The starting design was a 126-residue nanobody modelled against RelE/StbE, a bacterial mRNA interferase.

Target sequence: MPFEILYHPDVKLYDLQNIDKKTREKIKNVIEKRLRVAPQHYGKPLRKTLKGYWKLRVGDYRVVFKISGDEIWILGIIHRKDVY

Starting nanobody: QVQLVESGGGLVQPGGSLRLSCAASGSDFSRYSRGWYRQAPGKQRELVAHISRSGFEIYADSVKGRFTISRDNAKNTVYLQMNSLKPEDTAVYYCNEAKNLALVLLGGPGEGLFSWGQGTQVTVSS

A model of the two together, with the target as the first chain:
């Protein structure tokens, strides 16, 4: 059973606005192709103290998500350069 | 430049409750993720709870179900309601402002860009 991908309002209103349209579509396609089917295969857990929170690398971007039942919530999309 | 002022800390018995407050000034309160970290003696500062710009709440596993974070954008204040307190909750609690929740979740070097309060001591002891 595939997961339902849901984008958090913070992602829609802010994170995606800072990414050009072509790159945005690429990132969204990778998210939906990989996480819909096998989120725990493609993702890595974030921290031992925050169970259920994961990250996915898409090129130079990090996608932060939470698995909740049959739903995957995309909580952040951030370029690795902005972490520093 | 932002200023963050914590209040509400103190000494409480195990099983007790405290409510922490953090008043913010010098920034657009509603445009930041806000929350709490804590540091016990000899340990590194750790995330307790954060609330995003749109109200999404995250909690460390050790406090989930016992602590509740909330924000009041009209009062420029974030709150941490701490119930069922345990001795291991003893720490200095720091109010925190971050550009977005993703940086909080990822942690690591991005935490160097956060703004911090001065801290308030919470001691849980019989």

Numbering is sequential along each chain, with no antibody scheme. The nanobody's CDR2 lay against target His8, Asp10 and Tyr14, while CDR3 covered a hydrophobic patch including target Val64, Leu75 and Ile78. Framework Asp61 hydrogen-bonded to the target loop around Thr49 and Lys51. All structures and binding outcomes here were predicted by computation, and none was measured. Each mutant was built on the incumbent, the best design up to that point.

## Mutant 1

Phe56Met + Ala102Arg came out behind in the prediction. Met56 kept the contacts with target His8 and Leu75, and Arg102 added salt bridges to target Asp10 and Asp15. However, the binder's Arg53 lost its own bridge to Asp10, so the new arginine may partly have displaced an existing interaction.

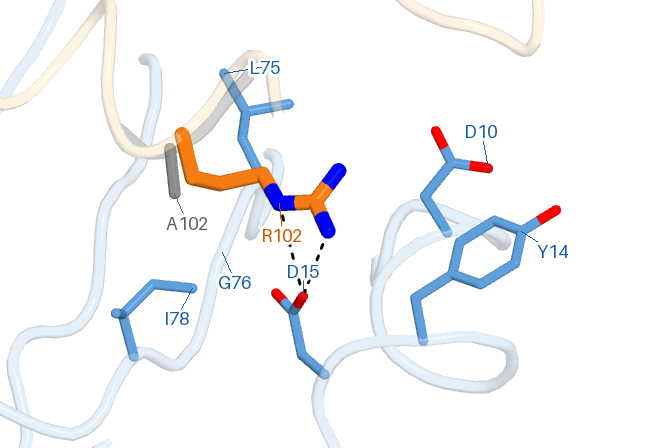
Ala102Arg near target Asp10, Asp15, Leu75 and Ile78, with the old side chain gray, the new one orange and target residues blue. Here and below, any dashes link polar atoms that lie close in one sampled model; the text counts only contacts that most of the models share.

## Mutant 2

With Ser52Ala + Arg53His + Val104Ile, computed binding went down. Arg53 in CDR2 had packed against target Tyr14 and paired with Asp10, whereas the shorter, mostly neutral histidine made no lasting contact. In CDR3, Ile104 also lacked valine's backbone hydrogen bond to target Arg47.

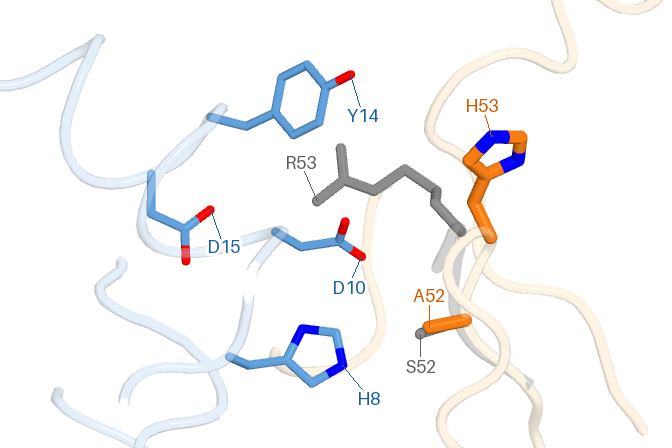
Arg53His and Ser52Ala beside target His8, Asp10 and Tyr14.

## Mutant 3

Glu57Tyr + Leu106Arg + Gly110Lys sharply decreased predicted affinity. Leu106 in CDR3 had rested against target Lys55, Arg62 and Val64. Arginine put a positive charge near the two basic residues, making repulsion a plausible cause. Lys110 also gave up glycine's backbone hydrogen bond with target Val83.

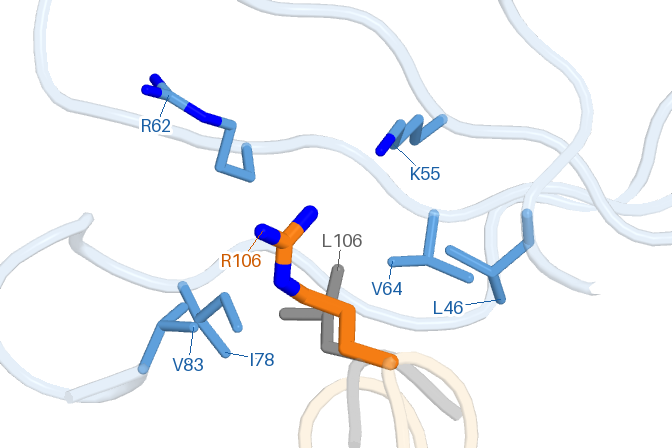
Leu106Arg near target Lys55, Arg62, Val64 and Ile78.

## Mutant 4

Arg31Tyr + Leu105Ala was expected to hurt. Leu105 had nestled among target Leu46, Tyr53, Val64 and Leu75, with a backbone hydrogen bond to Arg47. Alanine only grazed that pocket, a loss that probably outweighed the new contact between Tyr31 in CDR1 and target Tyr14.

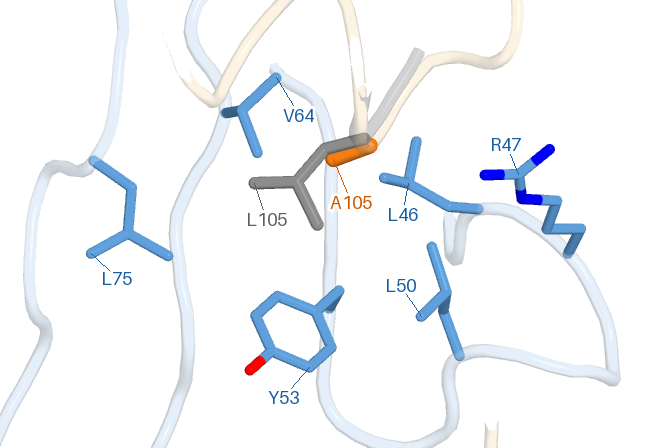
Leu105Ala among target Leu46, Tyr53, Val64 and Leu75.

## Mutant 5

Ile58Val + Asn100Arg increased predicted affinity, and this mutant became the incumbent. Val58 in CDR2 still packed against target Tyr53. In CDR3, Asn100 had only brushed target Ile78, but the longer, positively charged arginine formed a salt bridge with target Asp15. That seems the likelier source of the gain, though the two mutations were not separated.

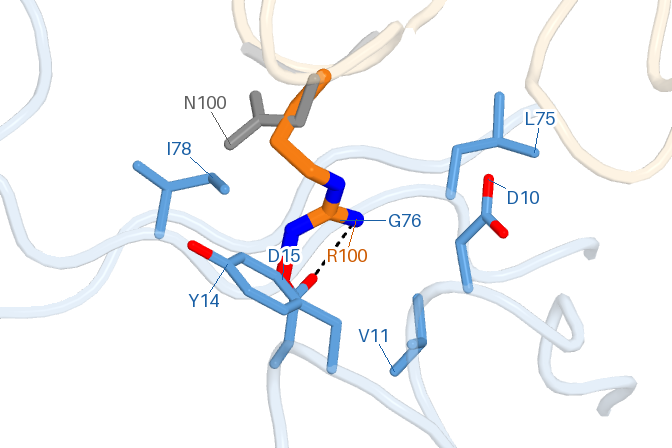
Asn100Arg near target Asp10, Tyr14 and Asp15.

## Mutant 6

Ala102Val + Gly107Asp + Gly108Val came out ahead in the prediction, and all three were carried forward. In the incumbent, Ala102 had touched target Val64 and Ile78. Valine also reached Leu75 and Gly76, suggesting a fuller fit to this hydrophobic surface. Asp107 and Val108 made only glancing contacts, while the binder's Phe56 gained packing against target Lys66 and Trp73.

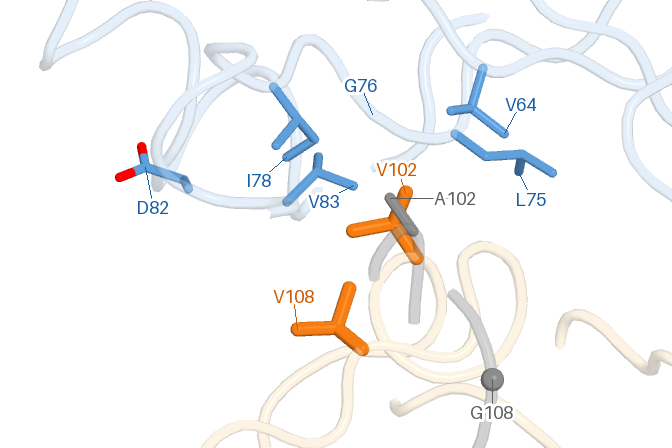
Ala102Val and Gly108Val with target Val64, Leu75, Ile78 and Val83.

## Mutant 7

Computed binding went down steeply with Ser52Gln + Ser54Ile + Phe56Val. Both CDR2 serines had hydrogen-bonded to target His8, and Phe56 had lain against target His8, Lys66, Trp73 and Leu75. The mutant could not be placed reliably, so its contacts were unknown. Replacing two small hydroxyl side chains and an aromatic ring together may have removed this loop's footing.

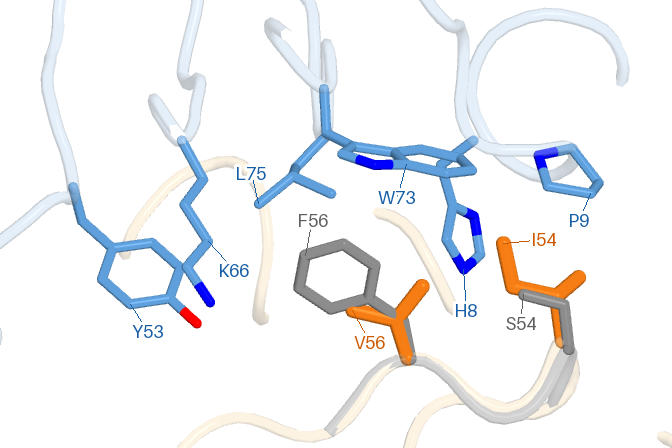
Phe56Val and Ser54Ile, overlaid on the incumbent's pose, near target His8, Pro9, Trp73 and Leu75.

## Mutant 8

Val102Ala + Asp107Gly + Gly110Pro decreased predicted affinity. Alanine kept target Val64 and Ile78 but lost Leu75 and Gly76. Position 107 still only skimmed target Arg47 and position 110 stayed clear of the target, so thinner packing at 102 was the most visible explanation.

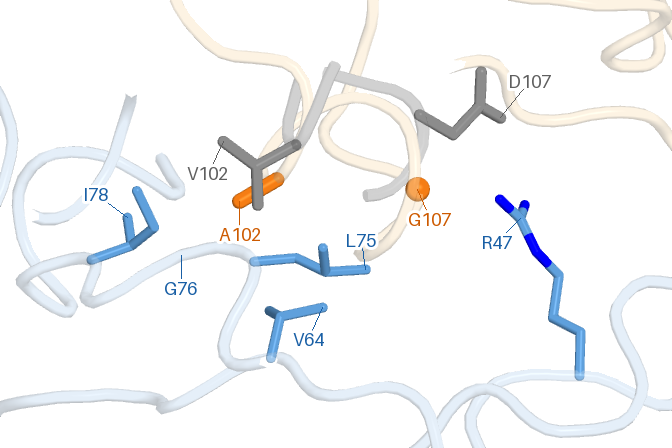
Val102Ala and Asp107Gly with target Arg47, Val64, Leu75 and Ile78.

## Mutant 9

Val102Ala + Gly112Glu finished behind the incumbent in the prediction. Position 112 had no lasting target contact in either form. Ala102 again fell short of target Leu75 and Gly76, and the binder's Ser52 lost its hydrogen bond to target His8.

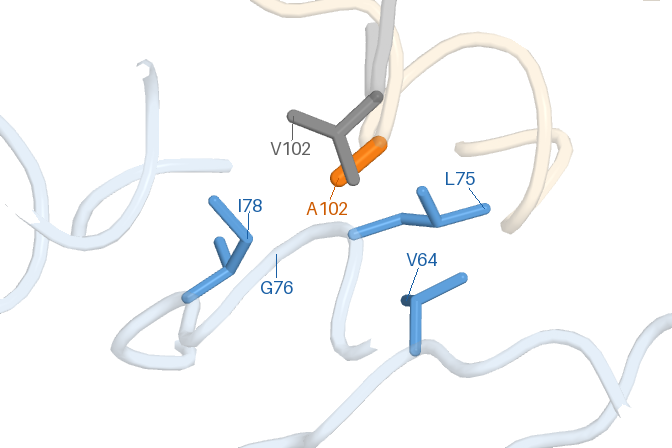
Val102Ala against target Val64, Leu75, Gly76 and Ile78.

## Mutant 10

Ser52Asn + Arg53His + Arg100Tyr was expected to hurt badly. By now Arg100 bridged both target Asp10 and Asp15 and packed against Tyr14. Uncharged tyrosine kept none of this. Asn52 also lost the hydrogen bond to target His8, and His53 bonded to target Asp10 where arginine had bonded to Tyr14.

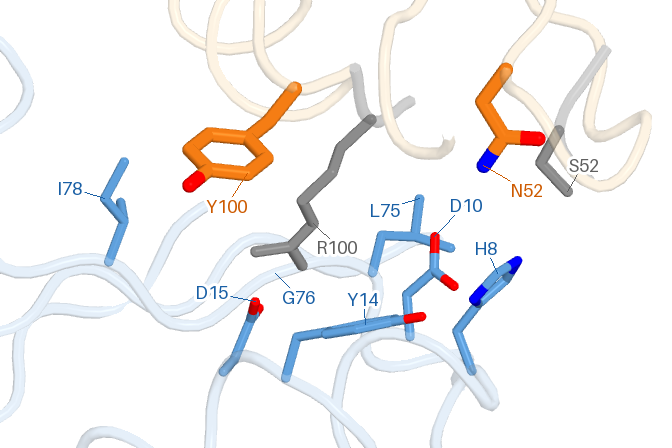
Arg100Tyr and Ser52Asn near target His8, Asp10, Tyr14 and Asp15.

## Mutant 11

For Arg100Asn + Val102Ala + Val108Gly, computed binding went down. Restoring these three starting residues removed the salt bridges to target Asp10 and Asp15, the packing of position 102 against target Val64 and Leu75, and a light touch on target Asp82 and Val83. Their separate costs could not be told apart.

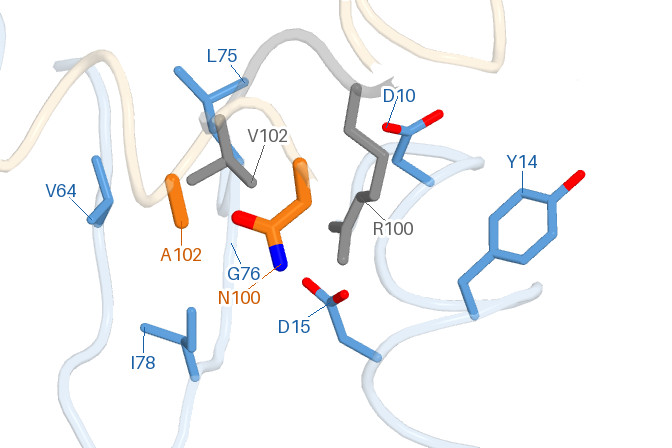
Val102Ala and Arg100Asn with target Asp10, Asp15, Val64 and Leu75.

## Mutant 12

Tyr59Trp + Val102Leu + Asp107Tyr came out far behind in the prediction. Leu102, although larger than valine, missed target Leu75, hinting that shape mattered there. Tyr107 packed against target Val83. Trp59 stayed marginal, but the binder's nearby Asp61 lost its hold on target Leu50. These modest changes did not fully explain so large a drop.

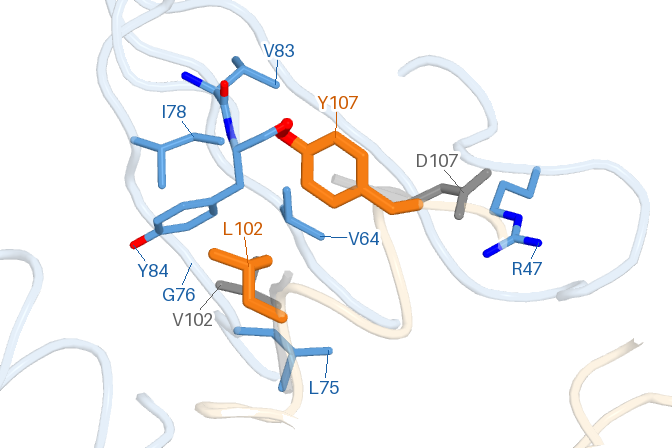
Val102Leu and Asp107Tyr near target Val64, Leu75, Ile78 and Val83.

## Mutant 13

Predicted affinity decreased greatly with Leu105Tyr + Leu106Phe. The rings touched more target residues than the leucines had, but position 105 lost its backbone hydrogen bond to target Arg47. The nanobody also shifted, and both CDR2 serines lost their bonds to target His8. The aromatic pair was probably too bulky for the original seating.

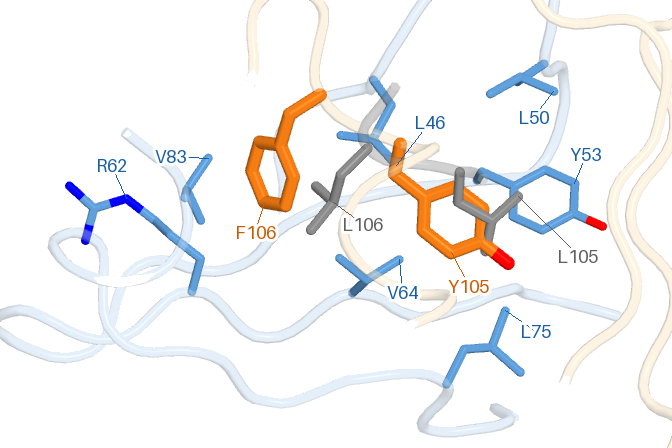
Leu105Tyr and Leu106Phe among target Leu46, Tyr53, Arg62, Val64 and Leu75.

## Mutant 14

Val102Ala + Leu113His was expected to hurt. His113 gained a hydrogen bond to the backbone of target Asp82, where leucine had made no lasting contact. That apparently did not compensate for Ala102 once more losing target Leu75 and Gly76.

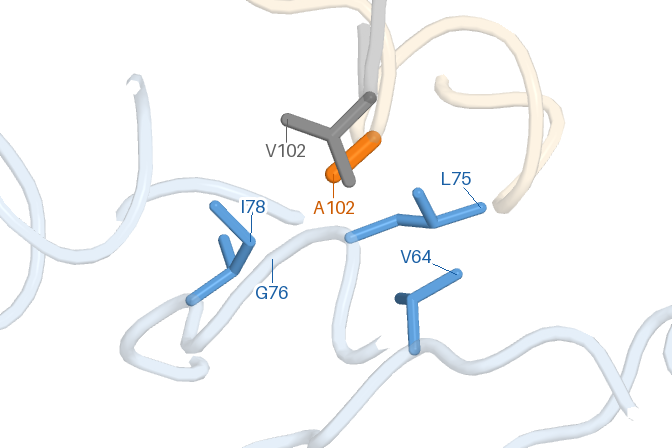
Val102Ala beside target Val64, Leu75, Gly76 and Ile78.

## Mutant 15

Ser52Gly + Leu106Asp + Asp107Leu sent computed binding down a long way. Asp106 formed a salt bridge with target Arg62 but abandoned leucine's packing against Val64 and Ile78. Gly52 lost the hydrogen bond to target His8, Leu107 settled against target Val83, and the pose moved. Charge pairing seemed a poor substitute for the lost contacts.

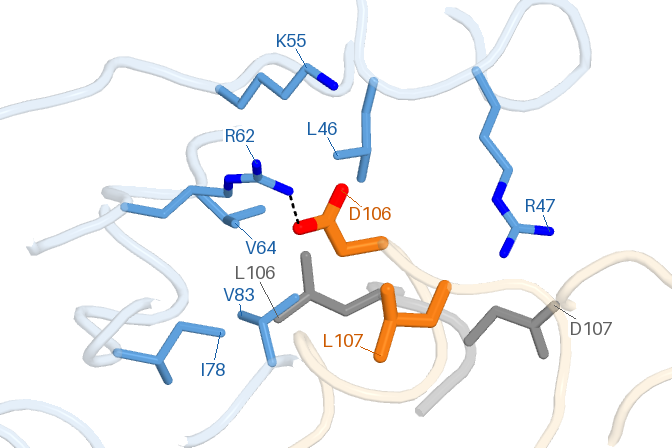
Leu106Asp and Asp107Leu near target Arg62, Val64, Ile78 and Val83.

## Mutant 16

With Leu103Tyr + Pro109Arg + Phe114Tyr, predicted affinity increased, and the mutant replaced the incumbent. None of these CDR3 positions touched the target consistently before or after, so contacts did not explain the gain. An effect on loop shape was possible.

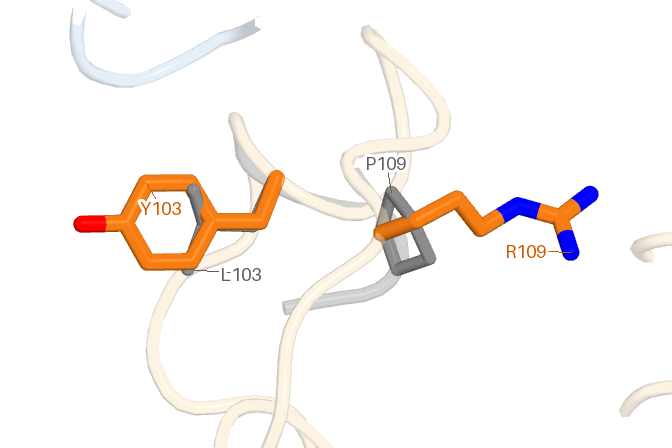
Pro109Arg and Leu103Tyr, with no target residue close enough to draw.

## The resulting design

Mutant 16 was the best overall, far ahead of the start in the prediction and with a confidently modelled interface. It carried Ile58Val + Asn100Arg + Ala102Val + Leu103Tyr + Gly107Asp + Gly108Val + Pro109Arg + Phe114Tyr.

Final nanobody: QVQLVESGGGLVQPGGSLRLSCAASGSDFSRYSRGWYRQAPGKQRELVAHISRSGFEVYADSVKGRFTISRDNAKNTVYLQMNSLKPEDTAVYYCNEAKRLVYVLLDVRGEGLYSWGQGTQVTVSS

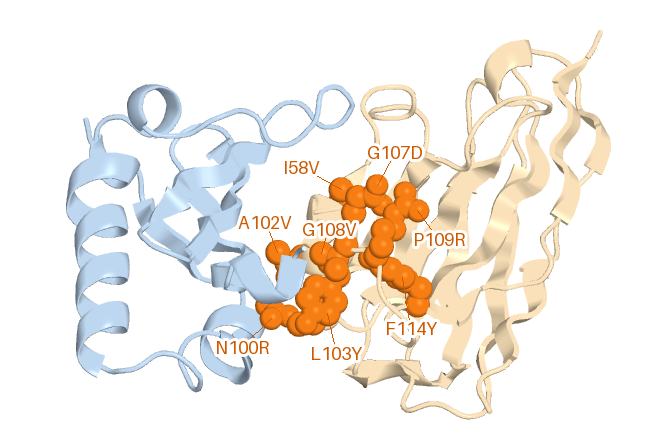
The whole final complex, with the target pale blue, the binder pale orange and side chains that differ from the start as orange spheres.

Mutations always came in groups, so each preference is an inference. In CDR3, the predictions favored arginine at 100, facing target Asp10 and Asp15, and medium-sized aliphatic side chains over the hydrophobic patch. These were valine at 102 against target Val64, Leu75, Gly76 and Ile78, leucine at 105 against target Tyr53 and Leu75, and leucine at 106 against target Val64 and Ile78.

In CDR2, they favored small hydrogen-bonding serines at 52 and 54 for target His8, arginine at 53 for target Tyr14, and phenylalanine at 56 against target His8, Trp73 and Leu75. Framework Asp61 held the target loop from Thr49 to Lys51 in the final model, but was never varied.

The predictions argued against shrinking 102 or 105 to alanine, putting leucine or arginine at 102, placing either charge at 106, or making 105 and 106 both aromatic. New salt bridges and hydrogen bonds were generally not favored when they came at the expense of existing packing or the CDR2 contacts.